# Designing a nanobody against an actinomycete transcriptional regulator

A tryptophan in a surface loop distinguished this site on a transcriptional regulator from Actinomycetes. Around it lay further loops and helical stretches carrying polar and charged side chains. The binder was a 113-residue nanobody, numbered sequentially rather than by an antibody scheme. All structures and binding effects here were computed, not measured.

Target sequence, possibly a single domain: MTEQRIRFRDLKHYETVEDLDELTGPAHGTVTLPVSVFWSGVTRTFDLDNPSHRAQVYSSVLTNGYGPQMREFVNRDRFIEDWSRLRLDQRIVDLWTSRHPVLAGIEREW

Starting nanobody: QVQLVESGGGLVQPGRSLRLSCAASGYDIEFYNSAWYRQAPGKQRELVASIYVVDITDYADSVKGRFTISRDNGKNTVYLQMNSLKPEDTAVYYCNVGGGEYWGQGTQVTVSS

Predicted starting complex, target first:
Amino acid sequence: MTEQRIRFRDLKHYETVEDLDELTGPAHGTVTLPVSVFWSGVTRTFDLDNPSHRAQVYSSVLTNGYGPQMREFVNRDRFIEDWSRLRLDQRIVDLWTSRHPVLAGIEREW
Amino acid sequence: QVQLVESGGGLVQPGRSLRLSCAASGYDIEFYNSAWYRQAPGKQRELVASIYVVDITDYADSVKGRFTISRDNGKNTVYLQMNSLKPEDTAVYYCNVGGGEYWGQGTQVTVSS
């Protein structure tokens, strides 16, 4: 390989929380994601009562966010409810299931 | 290592169509939002179209009804179908993924009579 090792800043850094109980985000209603988490859309406002919108919020926060965004935007119970259907990079799935046994016990559709 | 290769640009007359492709390698586009941006000389890069992980699409007002973003996960490729092209669409078009971290080199689209 002639390419240098990808620099650390070029690798996707994924985080989780220490305990799912830290995920105290809203279960319902409208949220607006910060540009640090979601910058690829014309709008950044989502309705958590819409399952597709909620899935997009959680996938974006887990993929692009870190602890503070996870605690602010992810609701523990809704997240567990959605877990099997969230489209997530395997590295994210591995991280979250290795840390959180309740997620490891859920059969994933993806 | 992530690579994005844009293609499909060219010189066309107003009213014609082009289809841009962005072939990705080093990651699966299925799990990330993808977007097309464009930059005209002397202007800021602007978002044109997005397709989200959940297959929701979003468009800048200037292209709604004329452009369609899509993807083929089996080919790991994102597309931009550009219909009814106008001189104002002249720009270098860039594919972007991974929440903004990965960019291609761009493909030139020129619309002139």

In the starting model, CDR1 reached the target's Y14, S40, Q56 and R87–D89 loop. CDR2 spread across target F38–T43, the Q56 helix and R87, while the CDR3 backbone hydrogen-bonded to target W39. Each mutant was built on the working design, the best so far, and compared with it. All replacements were in the binder.

## 1. Y52V

Y52V was predicted to make the binder less potent at binding the target. The CDR2 tyrosine had rested against target F38, G41, F46 and Q56, and the mutant could not be placed reliably. Valine was probably too short to fill the space of the ring.

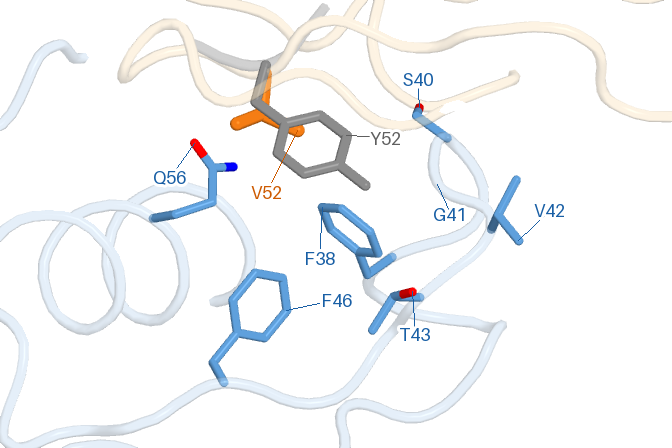
Y52V near target F38, G41, F46 and Q56, with the old side chain gray, the new one orange and target residues blue. Each close-up shows one of several predicted models, with close polar atoms joined by dashes; the text follows the consensus of the predictions, so the two can differ.

## 2. N33Y, V53Y and D55E

With N33Y, V53Y and D55E, the modelled interface bound far worse, and its geometry became uncertain. Binder N33 had hydrogen-bonded to target S40 and Q56, while V53 lay against target R87 and D55 formed a salt bridge with it. Larger side chains may have crowded these contacts, though no single replacement could be blamed.

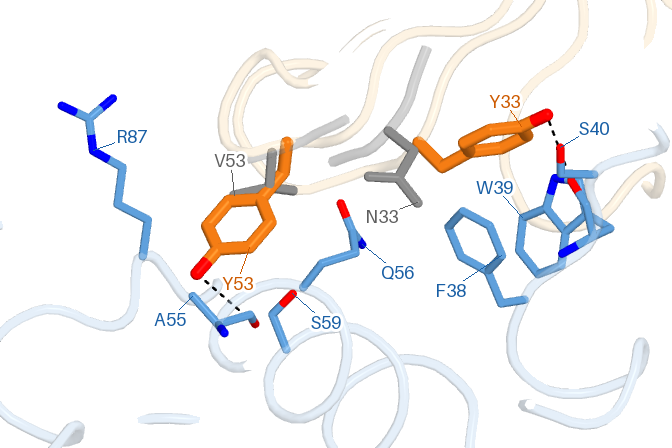
V53Y and N33Y among target W39, S40, Q56 and R87.

## 3. D58W, Y59L and G99Y

The D58W, Y59L and G99Y mutant was expected to bind about as well as the working design. W58 still touched target V42 but gave up the aspartate's backbone hydrogen bonds to target V42 and T43, and L59 made no lasting contact. Y99 traded a backbone bond to target W39 for packing on target F8, while binder Y32 lost its bond to target D89. Gains and losses may have cancelled.

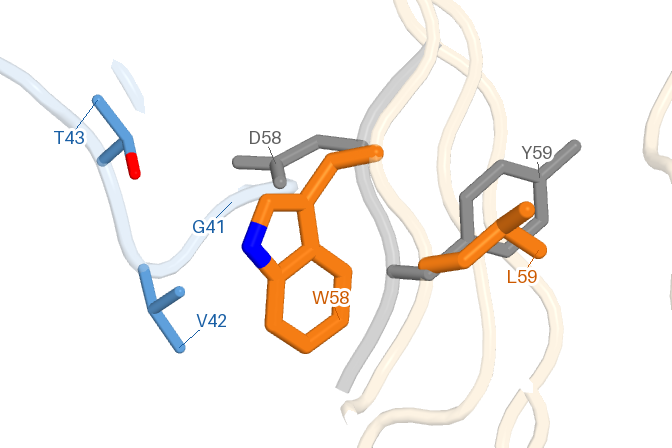
D58W and Y59L beside target G41, V42 and T43.

## 4. Y52D, D55H and Y102M

Together, Y52D, D55H and Y102M were computed to be strongly unfavorable, leaving no dependable binding mode. Aspartate put a charge where the ring had met target F38 and F46, and histidine removed the acidic partner of target R87. Either seemed a likelier cause than the CDR3 replacement, since Y102 had no steady contact.

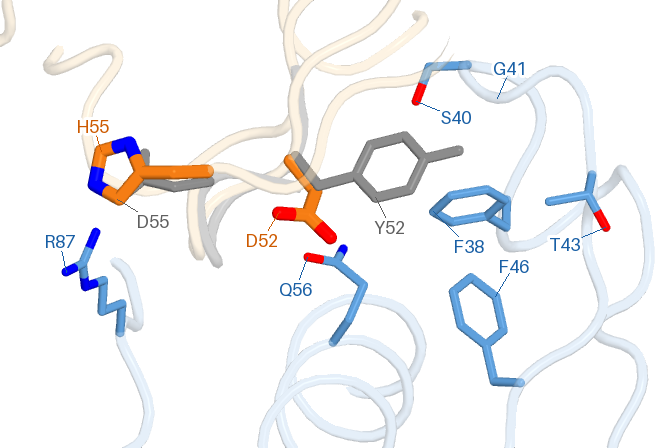
Y52D and D55H, laid onto the earlier pose, near target F38, F46, Q56 and R87.

## 5. F31G, Y59Q and N96Q

F31G, Y59Q and N96Q were expected to make the binder much less potent, and the mutant had no convincing pose. Binder Y59 and N96 had only grazed the target, whereas F31 in CDR1 had covered target R87, L88 and D89. Losing that ring to a flexible glycine was the most plausible cause.

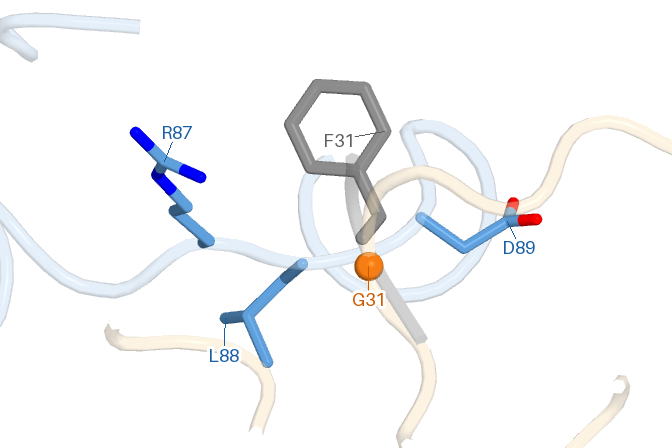
F31G next to target R87, L88 and D89.

## 6. G98D

For the G98D mutant, the predicted interface bound better, and it became the working design. The CDR3 glycine had brushed target W39, and the aspartate also came near target K12, S40, T63 and N64. Binder N33 lost its bond to target S40. Attraction to the lysine or a stiffer loop might have helped, but such faint contacts did not explain the gain.

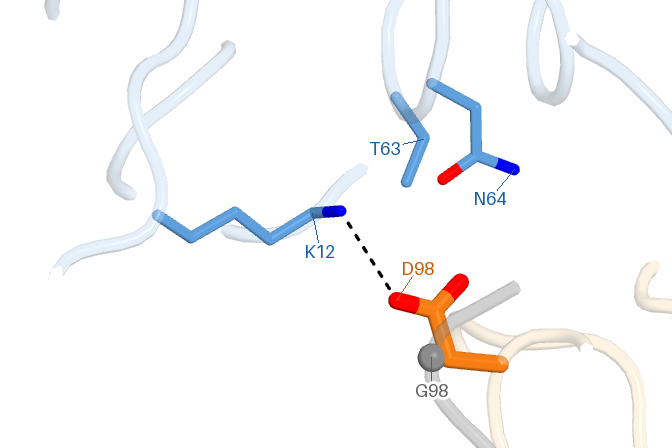
G98D with target K12, T63 and N64.

## 7. S50T, I56V and Y102T

The S50T, I56V and Y102T mutant was predicted to bind far less avidly than the working design, with no trustworthy placement. In CDR2, S50 had hydrogen-bonded to the target S40 backbone and I56 had leaned on target H53. Threonine's extra methyl may have crowded the first contact, or the shorter valine weakened the second. Y102 had been peripheral.

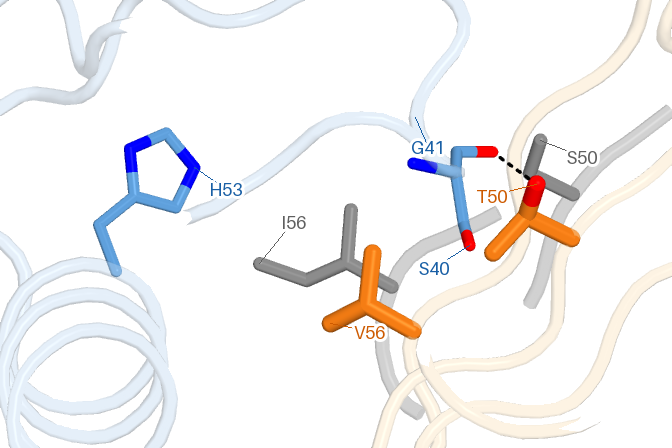
S50T and I56V near target S40, G41 and H53.

## 8. V54I, D55N and G99N

V54I, D55N and G99N together were unfavorable in the prediction. I54 kept its backbone bond to target Q56 but exchanged packing on target A55 for S52. N99 bonded to the target W39 backbone and packed on W39 and N64, and binder Y37 also reached W39. The neutral N55, however, lost the salt bridge to target R87, which may have outweighed those additions.

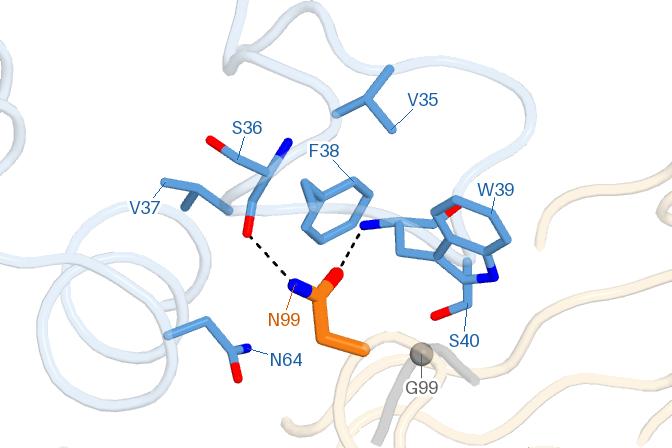
G99N beside target F38, W39, S40 and N64.

## 9. F31N

F31N was predicted to weaken binding. Of the phenylalanine's partners, target R87, L88 and D89, asparagine retained only L88. Binder V53 also lost its backbone bond to target R87, and D55 its salt bridge. This suggested that the ring helped hold the arginine where CDR2 could engage it.

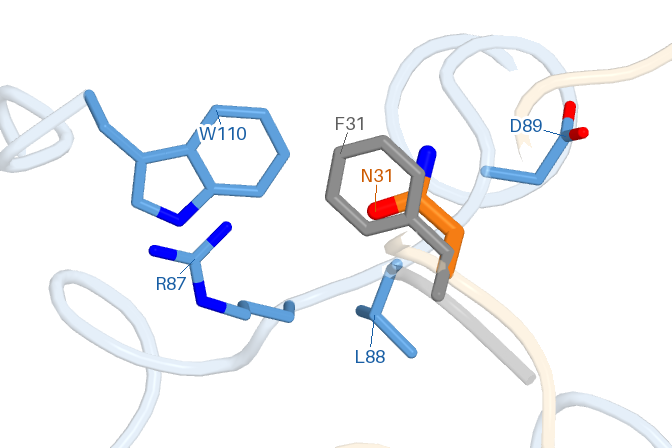
F31N among target R87, L88, D89 and W110.

## 10. I56M, D58E and G100L

With I56M, D58E and G100L, the modelled interface bound better, and all three entered the working design. M56 stayed on target H53, and L100 only skimmed target W39. The longer E58 kept the aspartate's contacts and added a bond to the target T43 side chain. Binder N33 gained a bond to target S60 and D98 bonded to target S40, although Y52 left target F46. The richer polar network may have helped, but no replacement was isolated.

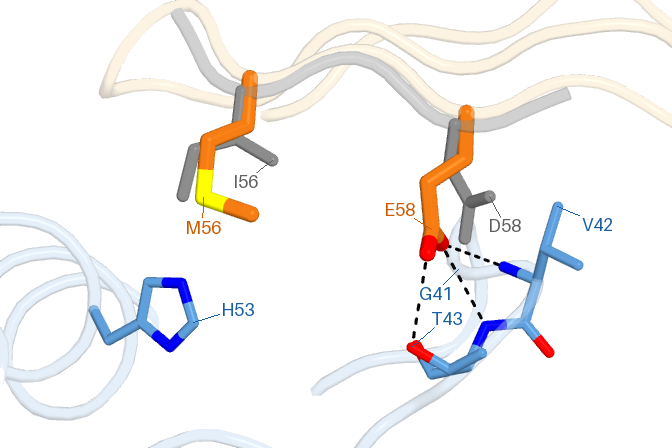
D58E and I56M near target V42, T43 and H53.

## 11. Y59F

The Y59F mutant was predicted to bind about as well as the working design, which was retained. Either CDR2 ring made only glancing contact with target V42, so the hydroxyl appeared dispensable. Binder D98 lost its bond to the target S40 side chain without evident cost.

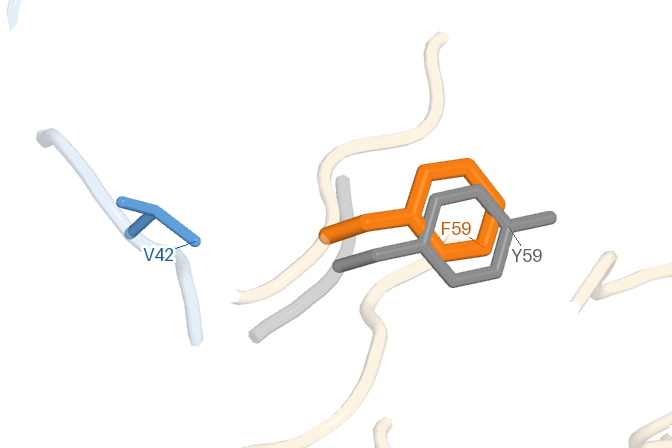
Y59F beside target V42.

## 12. V53S, N96W and E101W

The combination of V53S, N96W and E101W was computed to be unfavorable. S53 added a bond to target Q56 but lost the valine's packing on target R87. Both CDR3 tryptophans settled against target W39, and W96 and binder Y37 bonded to target S40, while binder E58 lost its bond to the target T43 backbone. The new bulk may have strained the fit despite adding contacts.

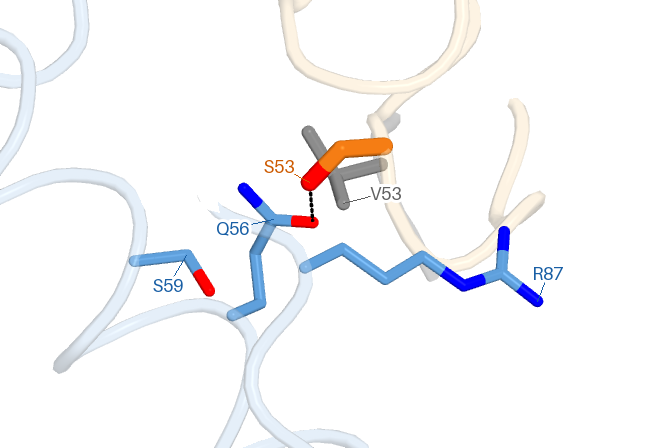
V53S near target Q56, S59 and R87.

## 13. V97E

V97E was expected to leave the binder about equally potent, and it was not kept. Where the CDR3 valine had made no lasting contact, glutamate formed a salt bridge with target R9, which binder Y27 and Y32 also touched. Such a pair may have gained little over solvation by water.

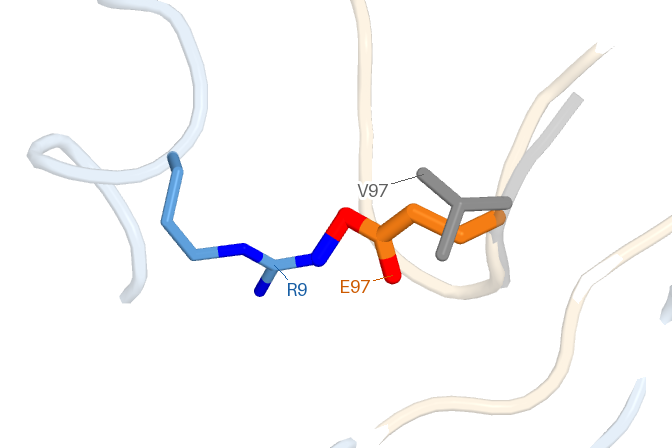
V97E with target R9.

## 14. Y32E, N33P and L100S

With Y32E, N33P and L100S, the predicted interface bound far worse. E32 reached target F8 and paired with K12, abandoning the tyrosine's hydrogen bonds to target Y14 and D89 and its packing on T63. P33 touched target F38 but lost the asparagine's bonds to Q56 and S60, and S100 lost touch with the target. The new contacts apparently could not replace the CDR1 hydrogen bonds.

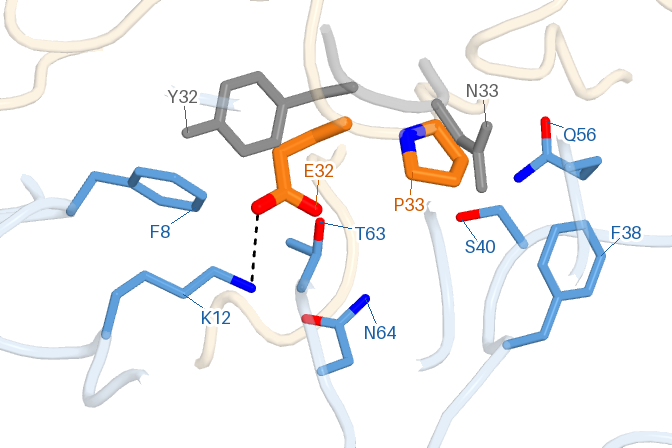
Y32E and N33P among target F8, K12, F38, Q56 and T63.

## 15. N33D, E58Y and Y102K

The N33D, E58Y and Y102K mutant was predicted to bind more avidly, and it became the working design. In a shifted pose, D33 bonded to target S40 and Q56 and packed on W39 and S40. Y58 rested on target V42 without the glutamate's hydrogen bonds, and K102 made no steady contact. Binder A35 and Y52 gained packing on target W39 and S40 respectively, while binder L47, Y52 and D98 each gave up some packing. Closer seating on the W39 loop may have explained the joint gain.

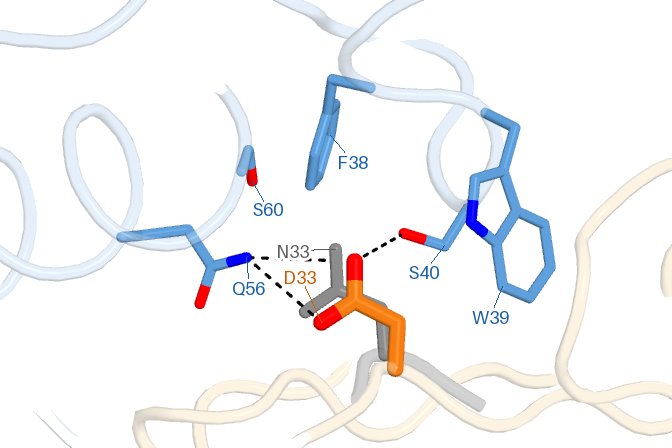
N33D near target W39, S40, Q56 and S60.

## 16. S50E

S50E was strongly unfavorable in the prediction, and no reliable pose emerged. The serine had sat against target S40, bonded to its backbone. As with threonine earlier, a larger side chain probably did not fit, and glutamate would also have buried a charge.

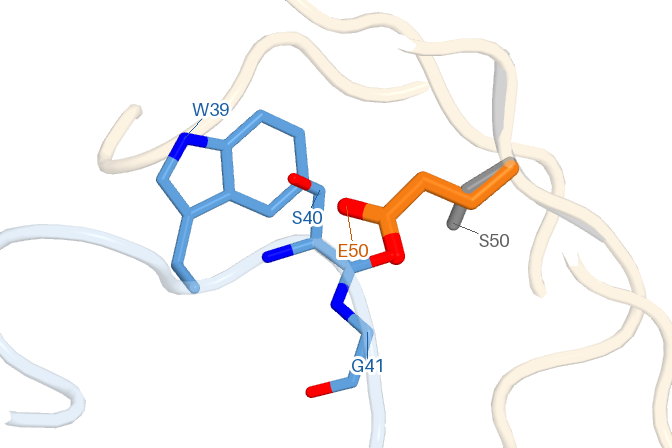
S50E, laid onto the earlier pose, beside target W39, S40 and G41.

## 17. N96W

N96W was predicted to make the binder far less potent. The asparagine had grazed target W39, whereas the tryptophan packed against it, as did binder D98, and the pose moved. The indole may have pushed the binder out of a better seat, consistent with the earlier mutant containing W96.

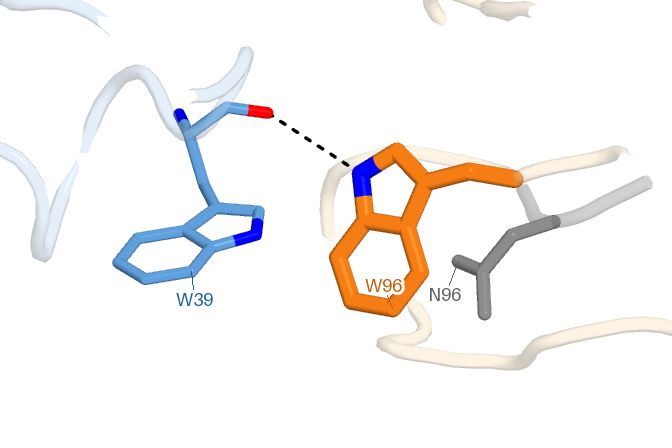
N96W with target W39.

## 18. D33N, Y58D and E101D

For D33N, Y58D and E101D, the modelled interface bound worse. N33 bonded to target Q56 and S60 but left W39 and S40. D58 regained bonds to target T43, and D101 lost the glutamate's faint contact with target R7 and R9. As the pose shifted, binder A35, S50 and Y52 lost packing on target W39 or S40, again suggesting that this seating mattered more than bonds to T43.

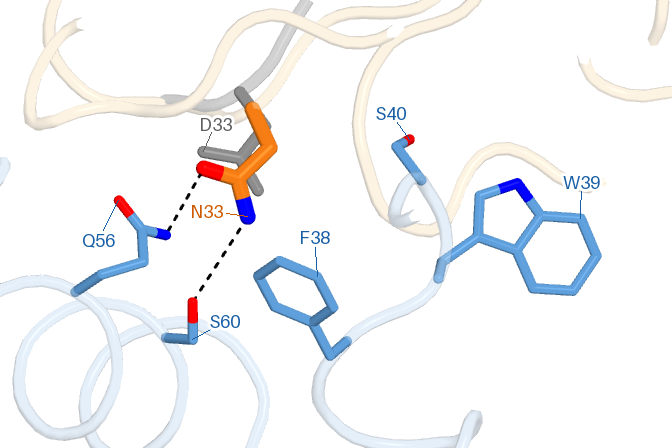
D33N near target W39, S40, Q56 and S60.

## 19. Y32A

The Y32A mutant was expected to bind less avidly than the working design. The tyrosine had hydrogen-bonded to target Y14, D89 and R91 and packed on T63 and D89. Alanine reached none of them and the pose moved, suggesting that the ring and hydroxyl anchored CDR1.

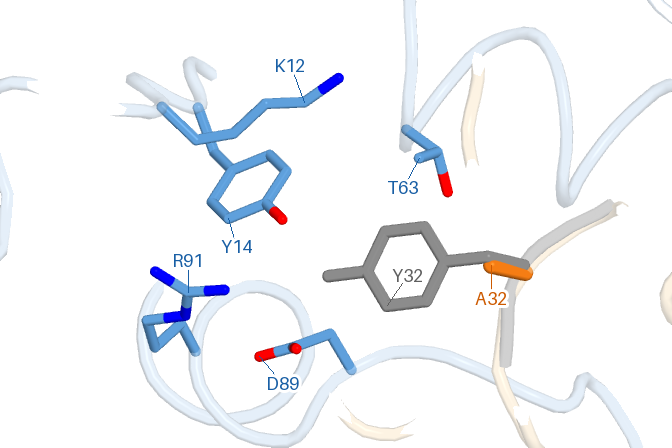
Y32A among target Y14, T63, D89 and R91.

## What the predictions favored

The best design was mutant 15, which carried N33D, I56M, D58Y, G98D, G100L and Y102K relative to the start. It was predicted to bind far better than the starting nanobody, with a confidently modelled interface.

Final sequence: QVQLVESGGGLVQPGRSLRLSCAASGYDIEFYDSAWYRQAPGKQRELVASIYVVDMTYYADSVKGRFTISRDNGKNTVYLQMNSLKPEDTAVYYCNVDGLEKWGQGTQVTVSS

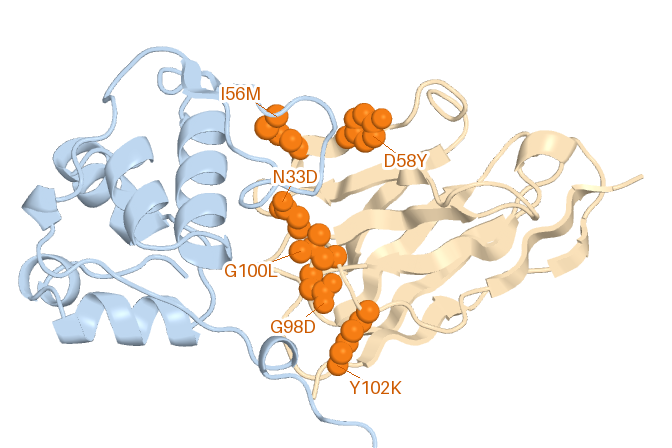
The final complex, with the target pale blue, the binder pale orange and side chains that differ from the start as orange spheres.

The predictions favored a set of aromatic anchors: binder F31 on target R87–D89, Y32 bonding to target Y14, D89 and R91, and Y52 against target F38, S40 and Q56. Target S40 appeared to want a small polar partner, serine, at binder position 50. Aspartate at 98 was also favored, for less clear reasons.

With support only from combined replacements, the models favored binder D33 against target W39, S40 and Q56, binder V53 and D55 around target R87, and a hydrophobic residue at 56 against target H53. Binder position 58 accommodated acidic or aromatic side chains beside target V42, while removing the hydroxyl at 59 or adding a salt bridge from 97 brought no predicted benefit.

The predictions argued against shrinking the binder's aromatic residues at 31, 32 and 52, enlarging S50, forcing a tryptophan at 96 against target W39 and, more tentatively, removing the charge at 55.